# Refining a nanobody against a bacterial VOC domain protein

The target is a bacterial VOC domain-containing protein, and the sequence here may cover just one domain. Its binding site combines a helical surface with loops and mixes acidic, basic and hydrophobic side chains.

Target sequence: MQIGHIELFVTDTAQARQFYEDVLGLEVTAVQGNGQFIWLKLADTEILLRPGLESPFISAYDQATAGLVLYTDNIDQTARTLARRGLKFQVNDGDDDCLTFTDPDGHWFQLVNPEDH

Starting nanobody (VHH): EVQLVESGGGLVQAGGSLRLSCVASGIIDGFGGAAWYRQPPGNERDWVATIIGKRELYADSVKGRFTVSRDNAKNTLYLQMNSLEPEDTATYYCWDLRNKIWGQGTLVTVSS

The predicted pose of the binder on its target:
Amino acid sequence: MQIGHIELFVTDTAQARQFYEDVLGLEVTAVQGNGQFIWLKLADTEILLRPGLESPFISAYDQATAGLVLYTDNIDQTARTLARRGLKFQVNDGDDDCLTFTDPDGHWFQLVNPEDH
Amino acid sequence: EVQLVESGGGLVQAGGSLRLSCVASGIIDGFGGAAWYRQPPGNERDWVATIIGKRELYADSVKGRFTVSRDNAKNTLYLQMNSLEPEDTATYYCWDLRNKIWGQGTLVTVSS
């Protein structure tokens, strides 16, 4: 078996689309359900944004129940591009060098160069 | 309560230098991560630089001219601005990544 796609439950699909398309730069591949279901492509992975309930606020990546790790070959260039587009990185309690952030609904991401793992 | 206060702004001629400071109150162990933004007159607030751990990130327009740094013993974020250009004229704001708060801003004016 394999992962077919990832579903992210969001409280406002239009707001979430703006983040994924305009800030993360993901391609929208399909829109369904009167705009409530948004398909996005991230390399070979498909992501579905779909309506969901508000989740409890989690203040740090290592406290989340799930995290999505985004690979990049040039972490500094990717991080600069995202910051220019309005992404605000978030940090834990200390001198953590990890580049973590959330979408508007609190889904956690980490930006990583896989050669540095 | 965490509060951020920027200082060090002023009028400078093109080619000059300024050092901005952002002092944080209520932070126990200093800045974990922080950023500088600027708002040119009549425009939106633009990202300038970010420091997270040992990583320093710069907008293309300031790379090589500006340096972000911090002194966590003093709870202070710095922006060293060299080779200033009239296009650098803006109100500069610090942003604390952990507490998600802005400072009040400090005005930098670069004259020809």
């Amino acid at each position: 078996m394999q992962i077919g796609h990832i579903e992210l439950f969001v409280t406002d699909t239009a707001q979430a689309r703006q983040f994924y398309e305009d800030v993360l730069g993901l391609e929208v591949t399909a829109v369904q359900g009167n705009g409530q279901f948004i398909w996005l492509k991230l390399a070979d992975t498909e992501i579905l944004l779909r309506p969901g309930l508000e989740s409890p606020f989690i203040s740090a990546y290592d406290q989340a129940t799930a995290g999505l790790v985004l690979y990049t070959d040039n972490i500094d260039q990717t991080a600069r591009t995202l910051a220019r587009r309005g992404l605000k990185f978030q940090v834990n309690d200390g001198d953590d060098d990890c580049l973590t952030f959330t979408d508007p609904d609190g889904h956690w991401f980490q930006l990583v160069n896989p050669e540095d793992h | 309560e965490v509060q951020l206060v920027e200082s060090g702004g002023g009028l400078v001629q093109a080619g000059g230098s300024l050092r901005l400071s952002c002092v944080a109150s209520g932070i126990i162990d200093g800045f974990g991560g922080a950023a500088w933004y600027r708002q040119p007159p009549g425009n939106e607030r633009d990202w300038v630089a970010t420091i997270i751990g040992k990583r320093e990130l710069y907008a293309d327009s300031v790379k090589g001219r500006f340096t972000v740094s911090r002194d966590n013993a003093k709870n202070t974020l710095y922006l060293q601005m060299n080779s200033l250009e009239p296009e650098d004229t803006a109100t500069y704001y610090c942003w604390d990544l952990r507490n998600k708060i802005w400072g009040q801003g400090t005005l930098v004016t670069v004259s020809s």

Residues are numbered sequentially along each chain, without an antibody numbering scheme. The site includes target helix residues I75, D76, A79, R80, A83 and R84, and much of the loop region from L87 to L99.

All structures and outcomes come from comparing computationally predicted complexes, not from measurement. Each candidate carries substitutions in the nanobody and is compared with the working design, the best one so far.

## 1. R55K

Problem: What happens when lysine replaces this CDR2 arginine?

Solution: The candidate is a far poorer predicted binder and is dropped. R55 packs against target I75 and L99 and forms a salt bridge with D76, whereas the lysine variant cannot be placed reliably. Since both residues are positive, arginine's reach or flat guanidinium group may matter beyond its charge.

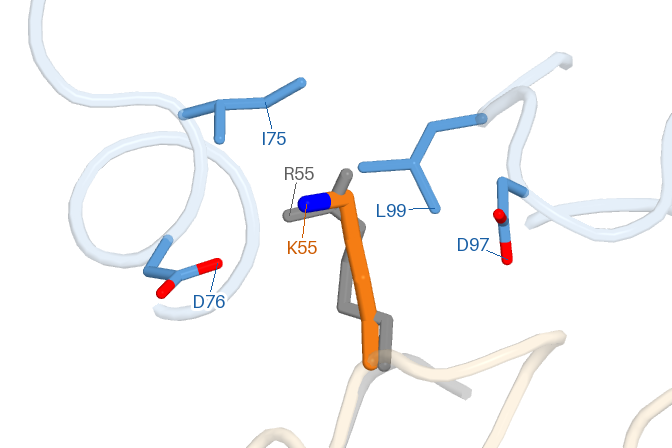
R55K near target I75, D76, D97 and L99, with the old side chain gray, the new one orange and target residues blue. Here and below, any dashes link polar atoms that lie close in one sampled model; a bond that most other predictions lack is treated as absent in the text.

## 2. G53N

Problem: How does asparagine fare at this CDR2 position?

Solution: Predicted binding is far poorer, so the starting design stays. G53 only grazes target D95, D96 and D97. With asparagine, no dependable complex emerges, leaving no contacts to explain the loss.

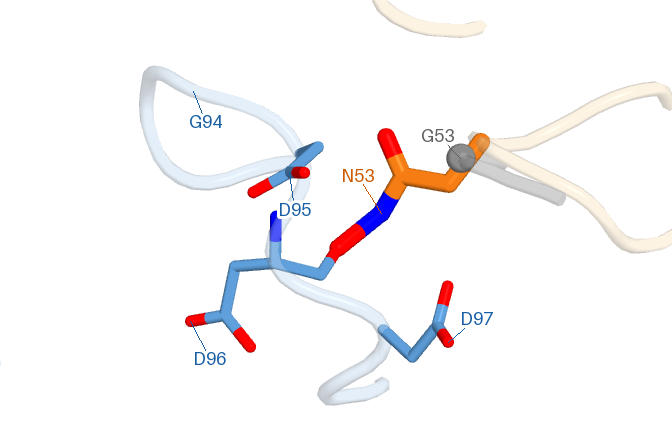
G53N beside target G94, D95, D96 and D97.

## 3. G32K

Problem: What does a lysine in CDR1 do?

Solution: It makes a better predicted binder, which becomes the working design. G32 hardly reaches target V91 and G94, while K32 packs against V91 and forms a salt bridge with target D96. Lysine plausibly suits this spot because its hydrocarbon stem can cover valine while its charged tip meets the acidic loop.

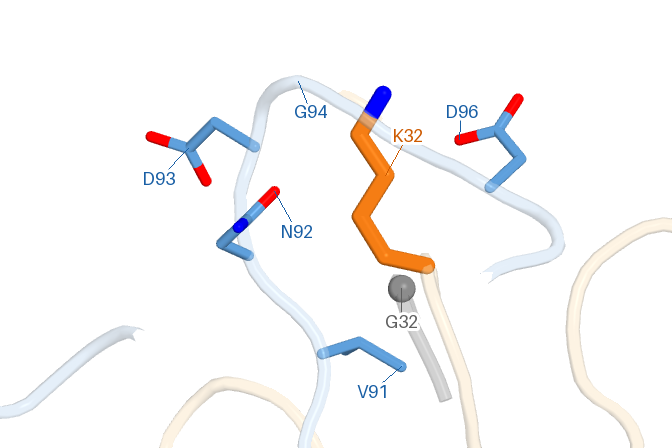
G32K with target V91, N92, D93, G94 and D96.

## 4. G53Y

Problem: With K32 in place, what follows from tyrosine at position 53?

Solution: The result is a better predicted binder, and Y53 is kept. Glycine's backbone hydrogen bond to target D96 gives way to tyrosine packing against target V91, D95, D97 and C98. The ring's broad contact probably outweighs both that bond and the packing that binder R55 loses against target I75.

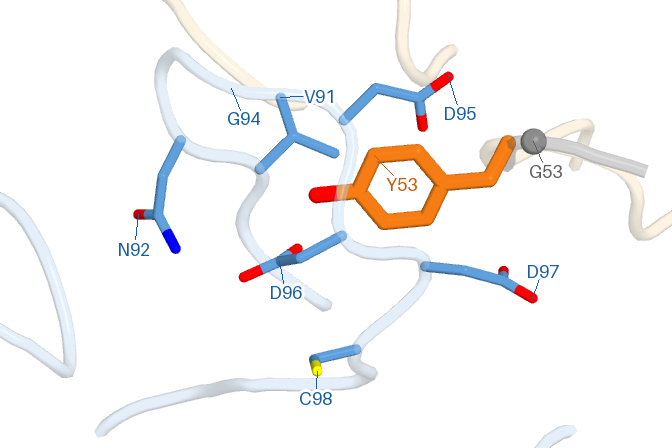
G53Y among target V91, N92 and G94 through C98.

## 5. L97G

Problem: What is the effect of removing this CDR3 side chain?

Solution: This candidate is a poorer predicted binder and is set aside. Binder L97 packs against target F89 and V91, while glycine offers a backbone hydrogen bond to V91 instead. Binder I52 shifts from V91 to F89, and R55 regains target I75, but these changes apparently cannot replace leucine's hydrophobic cover.

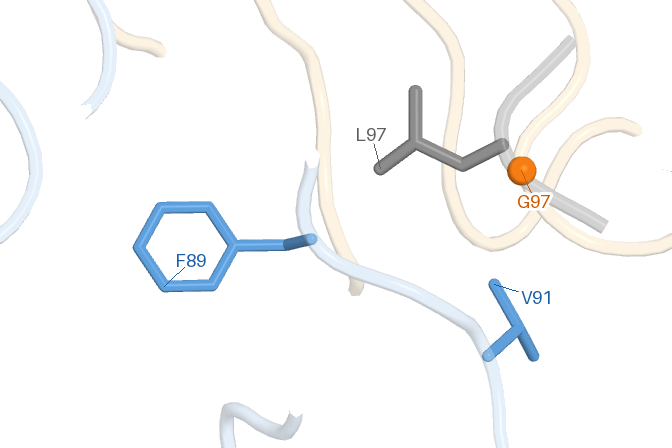
L97G opposite target F89 and V91.

## 6. I52G

Problem: How does the design respond to glycine in place of this CDR2 isoleucine?

Solution: It becomes a far poorer predicted binder, so I52 stays. Isoleucine rests against target V91 and L99, and the glycine variant has no convincing bound arrangement. The substitution probably empties a central hydrophobic contact and may also loosen CDR2.

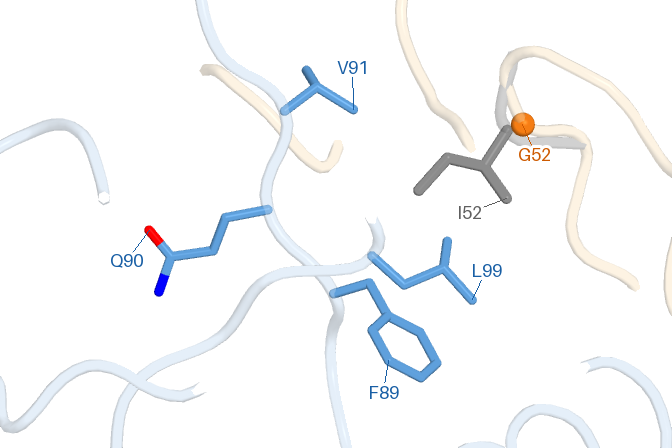
I52G, overlaid on the earlier design's pose, with target F89, Q90, V91 and L99.

## 7. Y58D

Problem: What comes of exchanging a CDR2 tyrosine for aspartate?

Solution: A better predicted binder results, and D58 joins the working design. Both residues make only glancing contact with target R80, though binder R55 recovers its packing on target I75. A negative charge near R80 may help, but the contacts do not settle the cause.

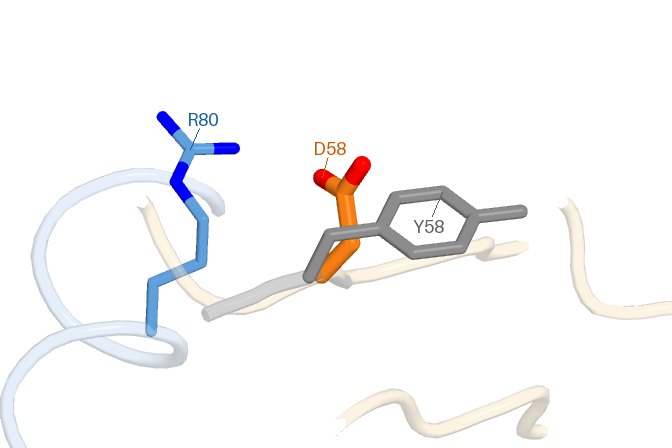
Y58D near target R80.

## 8. Y53H

Problem: How does histidine compare with tyrosine at position 53?

Solution: Histidine gives a poorer predicted binder and is not kept. In the working design, Y53 packs against target V91, D96 and D97. H53 lies against target D95, D96 and D97 but misses V91, suggesting that the smaller, more polar ring covers the hydrophobic edge less well.

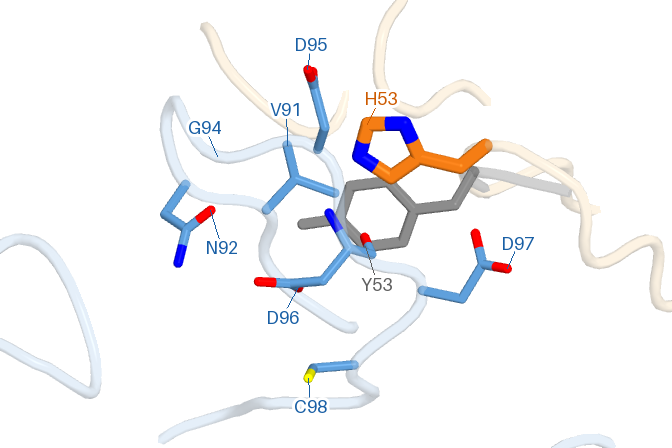
Y53H among target V91, N92 and G94 through C98.

## 9. E56I

Problem: What happens when isoleucine replaces a glutamate in CDR2?

Solution: Predicted binding is essentially unchanged, and the working design keeps E56. Neither side chain holds a steady contact with the target, which probably explains why such different chemistry is tolerated.

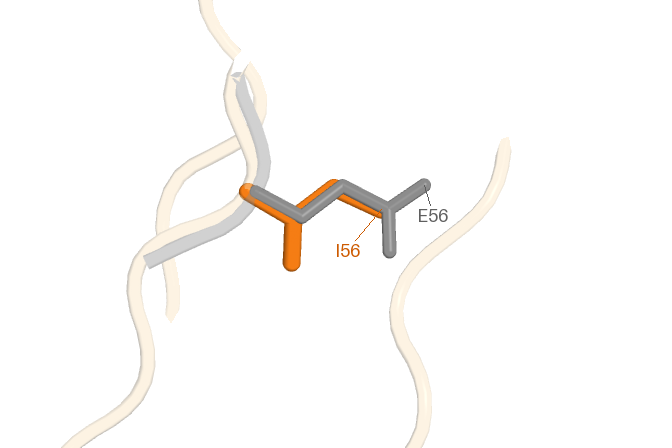
E56I, with no target residue close enough to draw.

## 10. Y53T+L97F+R98K

Problem: What is the joint effect of one CDR2 and two CDR3 substitutions?

Solution: Together they yield a far poorer predicted binder, and none is kept. T53 still meets target D96 and D97 but loses V91. Binder F97 holds V91 while trading target F89 for K88, and K98 preserves arginine's packing on V91 and salt bridge with target D93. Elsewhere, binder I52 gains F89 and K100 loses target Q90. Losing the tyrosine ring is a plausible cause, but no substitution is isolated.

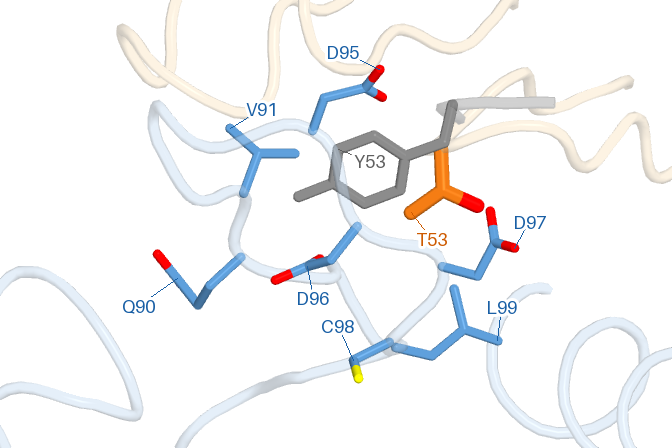
Y53T with target Q90, V91 and D95 through L99.

## 11. N99Y

Problem: What does tyrosine do at this CDR3 position?

Solution: The candidate is neither a better nor a poorer predicted binder, so N99 stays. Neither residue engages the target consistently. Binder L97 gains a backbone hydrogen bond to target V91, without evident benefit.

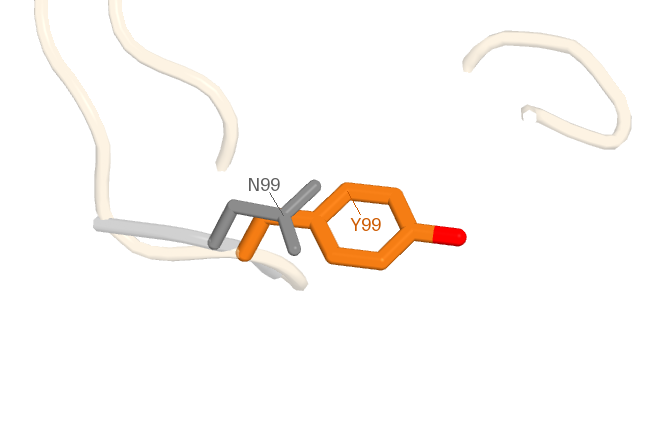
N99Y, with no target residue within drawing range.

## 12. R55I

Problem: How does a branched hydrophobic residue fare at position 55?

Solution: It makes a poorer predicted binder, and R55 is retained. I55 keeps the packing on target L99 but loses I75 and the salt bridge with D76.

The wider interface also shifts. Binder Y37 hydrogen-bonds to target K88, Y53 reaches C98, and E56 gains a backbone hydrogen bond to R80. Binder W47 and K63 lose contact with R80, and L57 with D76. Taken with R55K, this suggests that neither charge nor hydrophobic bulk substitutes for arginine's particular fit.

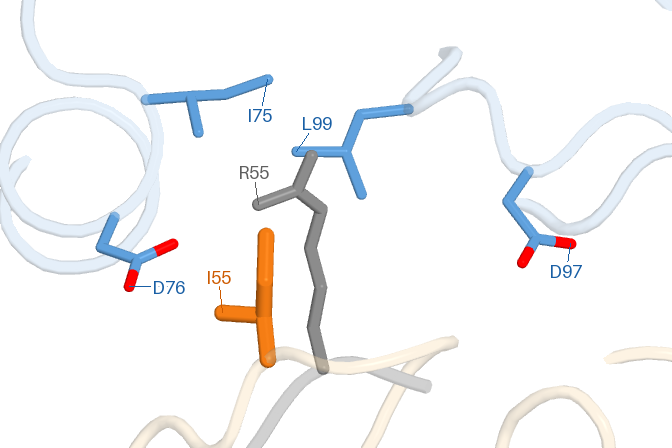
R55I near target I75, D76, D97 and L99.

## 13. I52L+Y53R+L57Y

Problem: What follows from changing three CDR2 residues at once?

Solution: The combination is a far poorer predicted binder and is discarded. In the working design, I52 and Y53 pack against the target's loop, while L57 meets helix residues D76, A79 and R80. The variant has no trustworthy pose. Reshaping both contact areas may be too disruptive, but the loss cannot be assigned to one substitution.

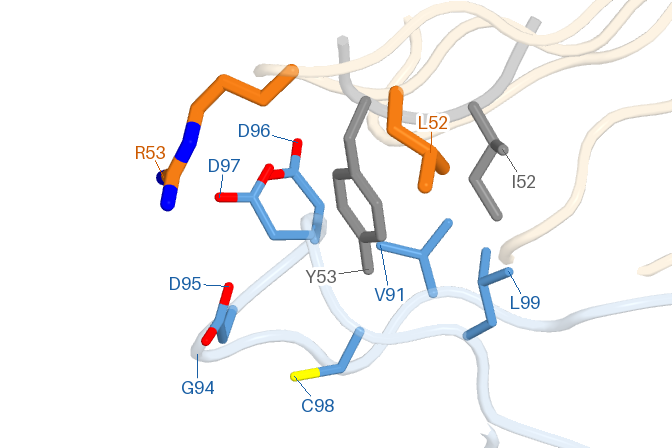
Y53R and I52L with target V91 and G94 through L99.

## 14. L57Q

Problem: What happens with glutamine alone at position 57?

Solution: Predicted binding is far poorer, so L57 stays. Leucine lies against target D76, A79 and R80, while the glutamine variant finds no reliable placement. Despite the charges here, A79 and the hydrocarbon parts of its neighbors probably favor a nonpolar partner.

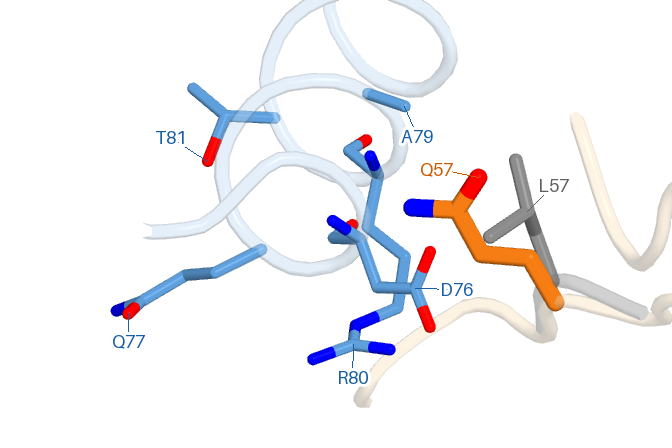
L57Q, overlaid on the earlier design's pose, with target D76, Q77, A79, R80 and T81.

## 15. Y53F

Problem: What is the effect of removing the hydroxyl from Y53?

Solution: Phenylalanine gives a poorer predicted binder, and tyrosine remains. F53 keeps target V91 and D97 but touches D95 instead of D96. The hydroxyl may suit these acidic surroundings, although no specific hydrogen bond accounts for the difference.

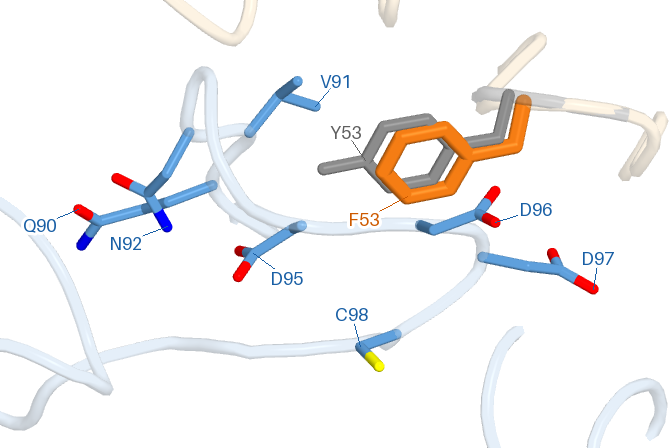
Y53F with target Q90, V91, N92 and D95 through C98.

## 16. E56I+L97Y+N99Y

Problem: How do these CDR2 and CDR3 substitutions perform together?

Solution: They produce a better predicted binder, and all three are kept. Binder Y97 retains leucine's contacts with target F89 and V91 and extends to K88. Binder I52 gains F89, while K100 stops packing on target Q90. I56 and Y99 still lack steady contacts, and each makes little difference alone. This points to the tyrosine at 97, although L97Y is never tested by itself.

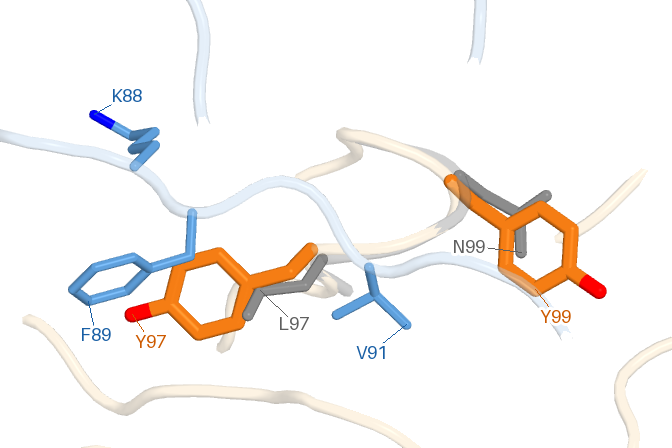
L97Y and N99Y with target K88, F89 and V91.

## What this target wants

The best design carries G32K+G53Y+E56I+L97Y+Y58D+N99Y. It is a far better predicted binder than the start, and its interface is modelled with confidence.

Final sequence: EVQLVESGGGLVQAGGSLRLSCVASGIIDGFKGAAWYRQPPGNERDWVATIIYKRILDADSVKGRFTVSRDNAKNTLYLQMNSLEPEDTATYYCWDYRYKIWGQGTLVTVSS

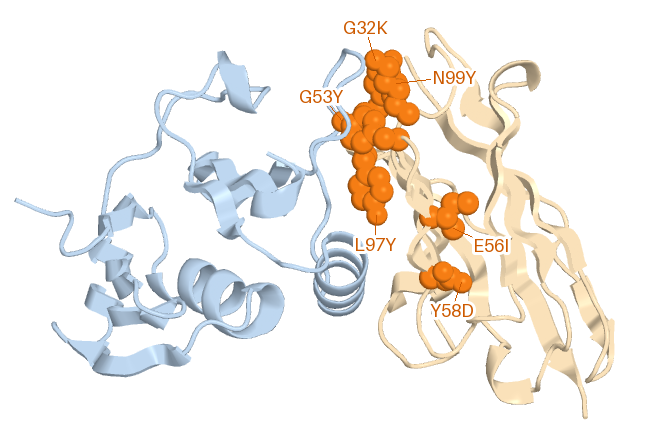
The final complex, with the target pale blue, the binder pale orange and side chains that differ from the start as orange spheres.

The predictions favor hydrophobic cover over target F89, V91 and L99, supplied by binder I52 and a substantial side chain at 97, best seen with tyrosine. At binder position 53, tyrosine does better than glycine, histidine or phenylalanine. Long, positive side chains suit the acidic loop: in the final model, binder K32 and R98 both pack on V91 and pair with target D93.

Along the target helix, the predictions favor binder R55 for bridging I75, D76 and L99, with L57 against A79. They also favor binder D58, which ends with a backbone hydrogen bond to target R80. Binder W47 lies on the helix, and W95 and W102 meet target K88, but these tryptophans are untested.

Binder positions 56 and 99 appear tolerant. The predictions argue against glycine at 52 or 97, asparagine at 53, glutamine at 57, and lysine or isoleucine at 55.